The target is a eukaryotic phosphomannomutase, or possibly one domain of it: MENHKRTLLLFDVDGTLTASRQNLVAFMGDEKLQSLINFALGYLSNLTLPCKRGTFVEFRNGMINFCPVGRSCSQAERQQFSDLDQKEHIREEMVKHLREKFTADGWEFSIGGQISIDAFPIGWDKRYCLQYLEKDFDTIHFFGDKVEKGGNDHEIYSDPRTIGHRVMNPPDTKKQVLELLSQNGITL

The starting design is a 63-residue minibinder: MSKNIVFGFNPDPNKITYYLVDPDGEWFKLDKDGKLTKIDSSEVPEEDRKAILDFLEEIGVLR

Computed backbone of the complex, before any changes:
Amino acid sequence: MENHKRTLLLFDVDGTLTASRQNLVAFMGDEKLQSLINFALGYLSNLTLPCKRGTFVEFRNGMINFCPVGRSCSQAERQQFSDLDQKEHIREEMVKHLREKFTADGWEFSIGGQISIDAFPIGWDKRYCLQYLEKDFDTIHFFGDKVEKGGNDHEIYSDPRTIGHRVMNPPDTKKQVLELLSQNGITL
Amino acid sequence: MSKNIVFGFNPDPNKITYYLVDPDGEWFKLDKDGKLTKIDSSEVPEEDRKAILDFLEEIGVLR
């Protein structure tokens, strides 16, 4: 049995093997950012809403936030949009159009909070590879640093087909791997 | 014993491409359509290849 068992140790590189270098602007490039932002602004300009305020596009850590009513809206205006959106599915329809045009450029989208849409790099759901890997490996260990909800590693870390390991930095990754190999009697 | 353990890496957060490295130093690529292809390590971008090799050397897999 031990000679037939195949184990895969699966790693995300950025932040796991190396210090994190991920920066949305540097990673996606200004050309892709402008294309997305221009389309989103054009889309929003054609919406008729009970009101529009300011701050329709906001950069955040690792994502861009699009807000049809504008983030400068009041609490009452926020609730008004949220109620309308639940009935008319304004954000769902916008996400559909965004995905049709920008998935090929490496963007993914989710509906965030009451009034906005988040855009972030595709690949947050790394589980896609597991359908192929589980055929060749009896055990798959996953090591990642961005395992919180919304992070690139969350879904693959949490997937029942993996044994997930949260790592803090590259030295921690080495430590955990060596411990795993030792605890399981694995000799290289 | 070494063939029972394989190391996999996803270096580009915008892609679902994985590189597999076995303890004998053989490299493989698993792309988004699930095709597994033996590759030369030079096909991996230099900075990602360096990070992977540095790590594998640190844990004693490759010399």

The binder's first strand pairs with the target backbone from T7 to V13. Its helix lies against target F11, L17 and the helix bearing T173 and V177, while its other strands and loops reach target Y128, L133 and F137. The structures and all reported effects on binding are computational predictions, not experimental measurements.

Each mutant is compared with the parent sequence, the design computed to be best so far. Residues belong to the binder unless marked as the target's.

## Mutant 1

What does N4K+F7Y+E58D do? It scores level with the parent sequence, which is kept. Loop residue 4 gives up its backbone hydrogen bond to target T7, and strand residue 7 keeps target L9 but loses target F11. In the helix, D58 adds a hydrogen bond from its backbone to target K174, perhaps offsetting those losses.

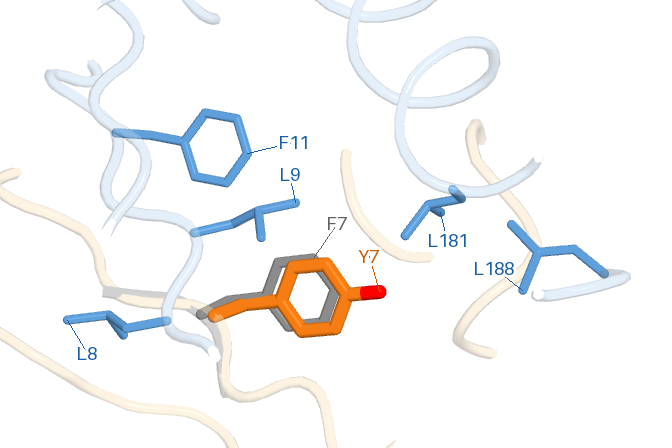
F7Y near target L9 and F11, with the old side chain gray, the new one orange and target residues blue. Throughout, dashed lines are the polar contacts of just the one model drawn; only those that persist from model to model count as bonds in the text.

## Mutant 2

How does N14D+D33S+A51F fare? Predicted affinity is about the same, and nothing is carried forward. In the loops, D14 meets target F27 as asparagine does, and residue 33 still only grazes target Y132. The larger F51 in the helix finds no lasting partner.

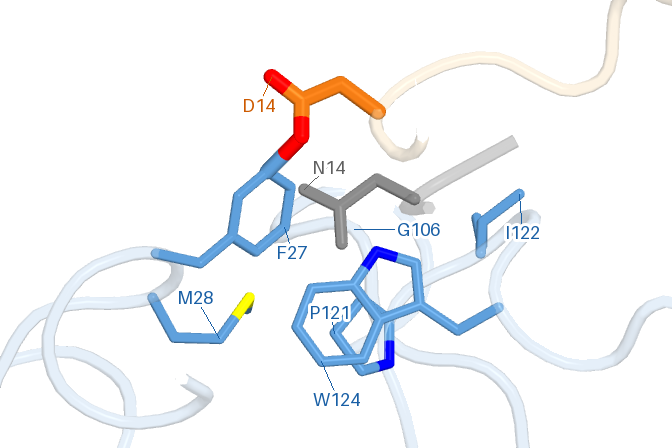
N14D beside target F27, P121 and W124.

## Mutant 3

Does K3G, near the N-terminus, matter? The calculation is indifferent, so K3 stays. The lysine only brushes target R6, leaving little for glycine to lose. Elsewhere, Y18 gains a hydrogen bond to the backbone of target K126, without evident benefit.

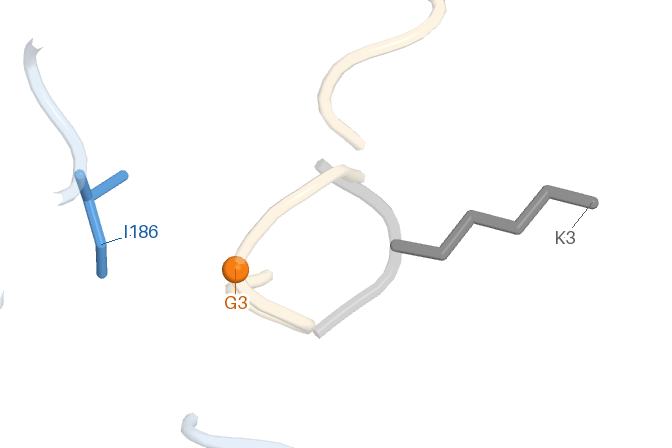
K3G and target I186, with the old binder overlaid on the new pose.

## Mutant 4

What comes of F7Y+N10E+K15I? It ties with the parent sequence and is set aside. E10 preserves the strand pairing and forms a salt bridge with target K126, but sits near the like charge of target D12, so the effects may cancel. Y7 again loses target F11, loop residue 15 remains unengaged, and D48 loses its salt bridge with target R21.

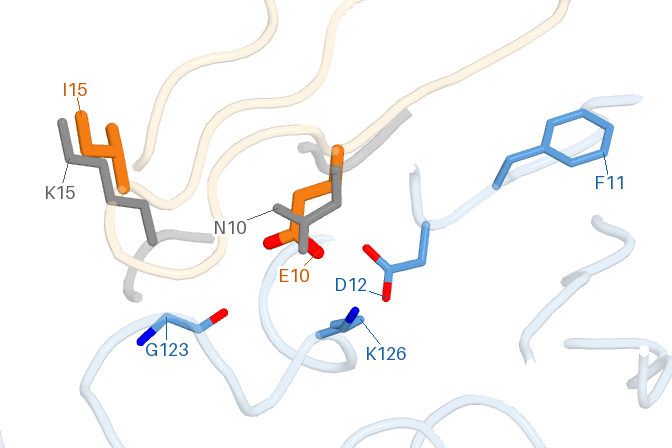
N10E and K15I with target D12, G123 and K126.

## Mutant 5

How does F7N+L30M+D48Q compare? It is a poorer predicted binder and is dropped. The small, polar N7 loses target L9, and Q48 in the helix gives up the salt bridge to target R21, while M30 retains leucine's partners. Reduced hydrophobic packing at position 7 is a plausible cause, though it is not isolated here.

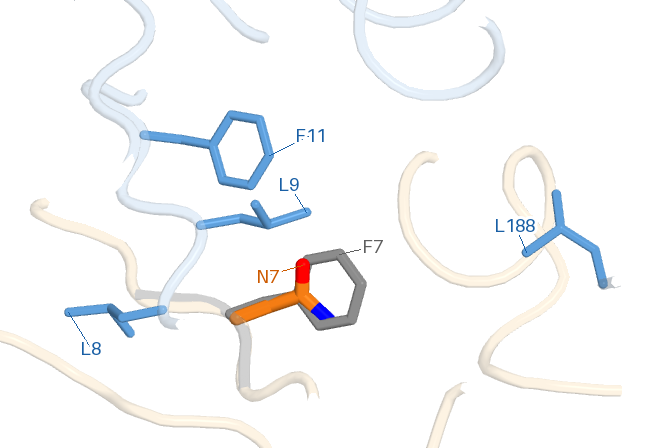
F7N among target L9, F11 and L188.

## Mutant 6

What happens with V6L+G34N+F55H? Predicted affinity hardly moves, and the parent sequence stands. F55 in the helix touches target F11, L17, T173, K174 and V177, of which histidine keeps only F11. L6 holds the strand pairing but loses target L8. New contacts, including N34 with target Y132 and I59 with target F11, may compensate.

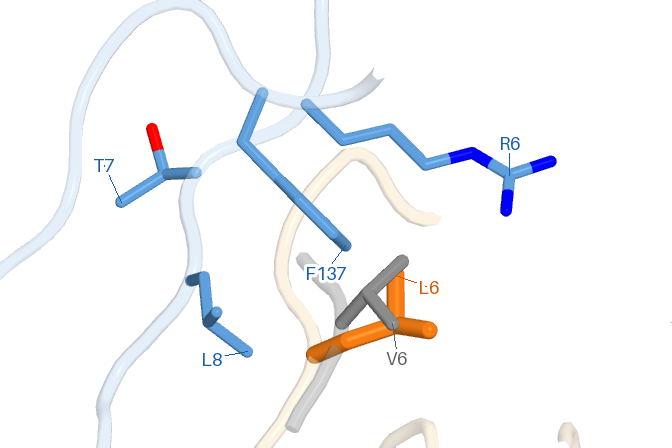
V6L beside target L8 and F137.

## Mutant 7

Does I16V+L30M+D48V shift the balance? It is computed to be neutral and is not kept. The shorter V16 in the loop loses target G123, M30 in the third strand loses target Y132, and V48 cannot form a salt bridge with target R21. These contacts appear dispensable here.

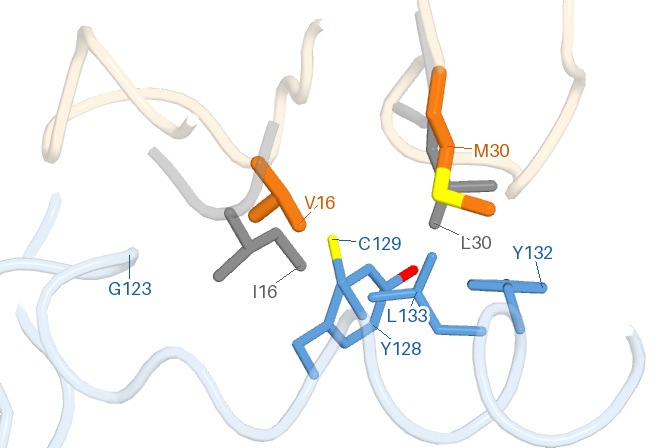
L30M and I16V with target G123, Y128, Y132 and L133.

## Mutant 8

What does N14S do alone? It scores about the same, so N14 remains. Serine still reaches target F27. Neighboring P13 gains target W124, while F9 loses target V13 and the salt bridge from D48 to target R21 opens.

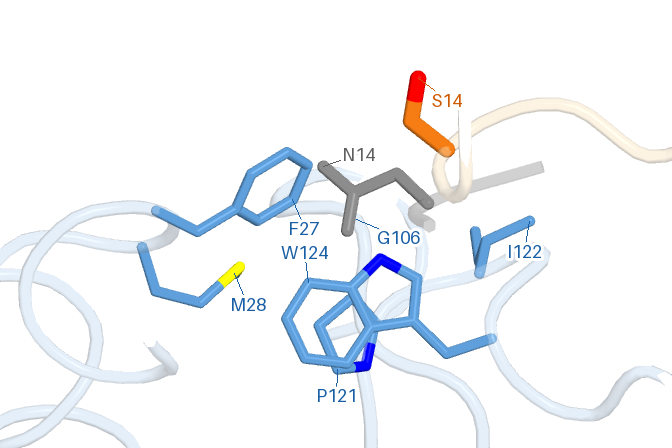
N14S near target F27 and W124.

## Mutant 9

Where does V6T+E47Q+V61A land? It scores above the parent sequence and replaces it. Threonine, branched like valine and well suited to strands, keeps the backbone pairing and the contacts with target L8 and F137. Q47, like the glutamate it replaces, only skims target R21. The smaller A61 largely releases target L188, which now meets F7 and I59. That repacking may help, but no single substitution can be credited.

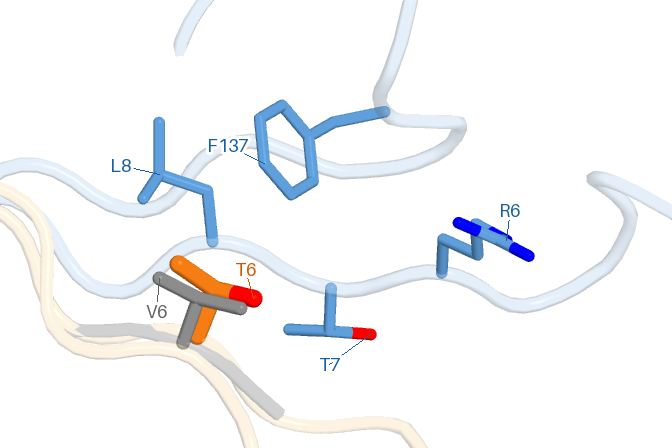
V6T beside target T7, L8 and F137.

## Mutant 10

What follows from F55E in the helix? It is disfavored by the calculation, and F55 stays. The phenyl ring rests against target F11, L17, T173 and V177, a patch that glutamate scarcely reaches. I59 also loses target V177, L178 and L188. A charged group probably suits this largely nonpolar surface poorly.

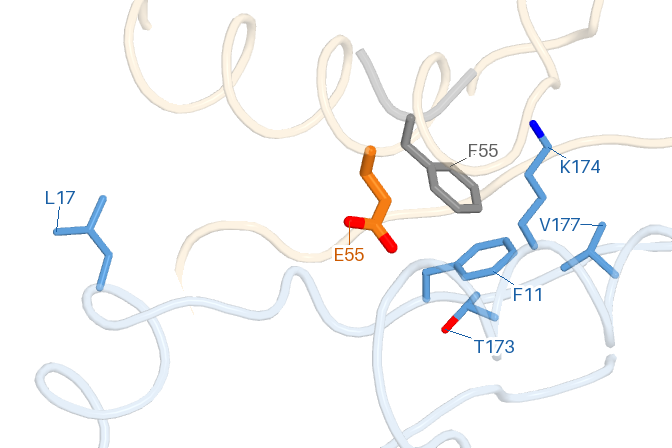
F55E facing target F11, L17, T173 and V177.

## Mutant 11

Does N14V change the picture? Predicted affinity is essentially unchanged, and valine is not adopted. It keeps target F27 and adds target M28, while P13 gains a backbone hydrogen bond with target G123. Extra contacts alone do not guarantee a better prediction.

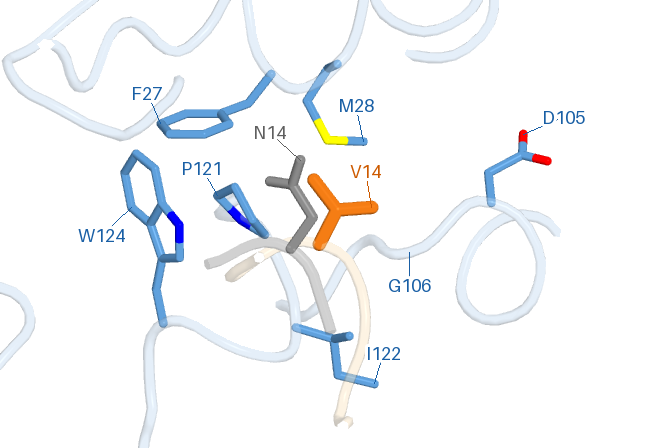
N14V near target F27 and M28.

## Mutant 12

How does the first strand take F7R? Predicted affinity is lower, so F7 is retained. Phenylalanine touches target L9, F11 and L188, of which arginine keeps only F11. Together with the mutant containing N7, this suggests that covering target L9 matters, and both neutral mutants containing Y7 preserve that contact.

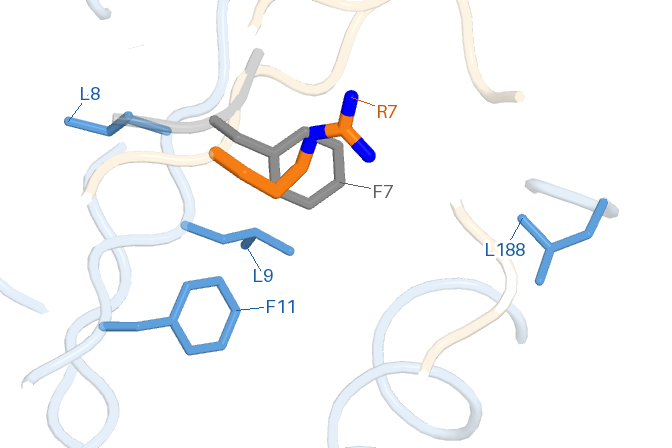
F7R among target L9, F11 and L188.

## Mutant 13

What does the charge reversal K32E do? It is computed to be favorable and joins the parent sequence. Either loop residue makes a hydrogen bond from its backbone to target Y128, and the only new contact is elsewhere, between N10 and target W124. The gain belongs to this substitution, but the contacts do not clearly explain it.

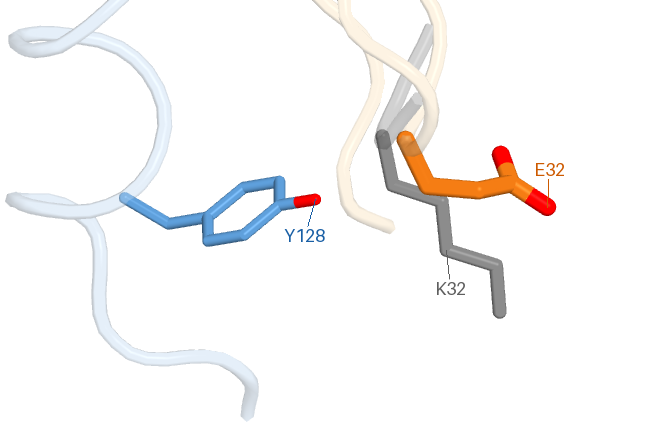
K32E beside target Y128.

## Mutant 14

What is the effect of P11G+N14Y+E32K, all in loops? It scores on a par with the parent sequence, which is kept. Y14 extends beyond target F27 to target Q22 and P121, whereas G11 loses proline's hold on target V13. That loss and the return to K32 could mask a benefit from tyrosine.

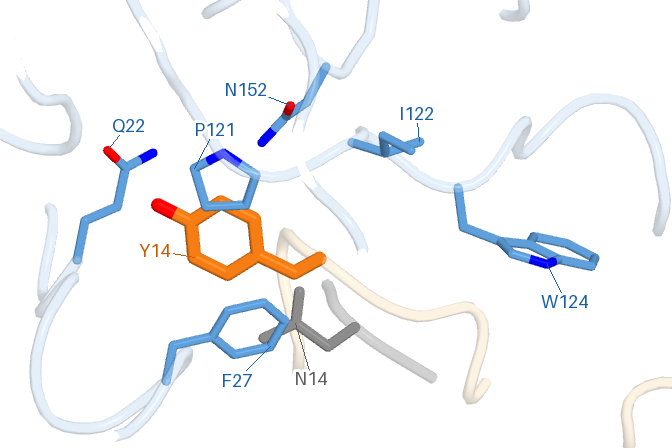
N14Y with target Q22, F27 and P121.

## Mutant 15

How does N14Y+Y18M+Q47E turn out? It is a better predicted binder and becomes the parent sequence. Where asparagine meets only target F27, tyrosine also spreads over target Q22, P121, I122 and G123. M18 in the second strand keeps target L10 and C129 but loses target W124, and the restored E47 forms a salt bridge with target R21. The broad ring and the charge pair may both contribute, but their shares cannot be separated.

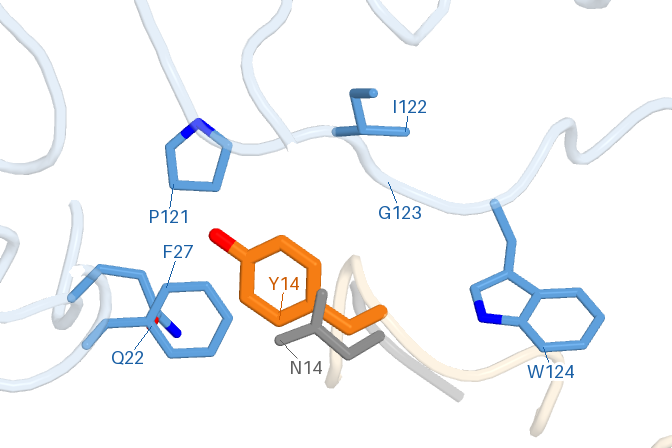
N14Y among target Q22, F27, P121, I122 and G123.

## Mutant 16

What does F9M do in the first strand? It scores below the parent sequence and is discarded. Methionine keeps target F11 and V13 but loses target L17, and Y14 slips away from target G123. The flexible chain probably fills this hydrophobic site less fully than the ring.

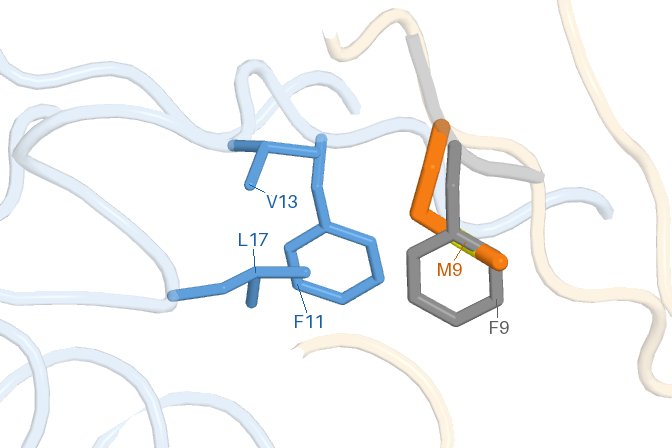
F9M with target F11, V13 and L17.

## What the target wants

The best design is mutant 15, which carries V6T+N14Y+Y18M+K32E+V61A and scores far above the starting design: MSKNITFGFNPDPYKITMYLVDPDGEWFKLDEDGKLTKIDSSEVPEEDRKAILDFLEEIGALR

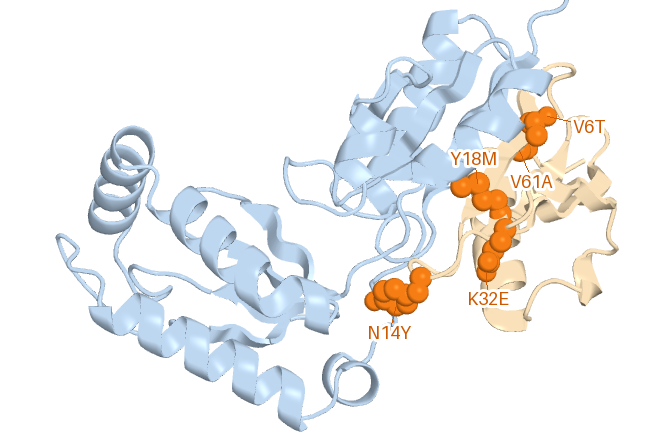
The final complex, with the target pale blue, the binder pale orange and side chains that differ from the start as orange spheres.

The predictions favor a binder whose residues 4, 6, 8 and 10 pair with the target backbone, supported by aromatic side chains at 7, 9 and 55 and the aliphatic I59. These side chains cover the nonpolar surface around target L9, F11, L17 and V177. Glutamate is preferred to lysine at 32. T6 with a small A61, and Y14 with M18 and an acidic E47, are favored only as parts of combinations.

The calculation argues against arginine, and possibly asparagine, at 7, methionine at 9 and glutamate at 55. Mutants with tyrosine at 7 or histidine at 55 hold level, which suggests keeping a ring at both positions.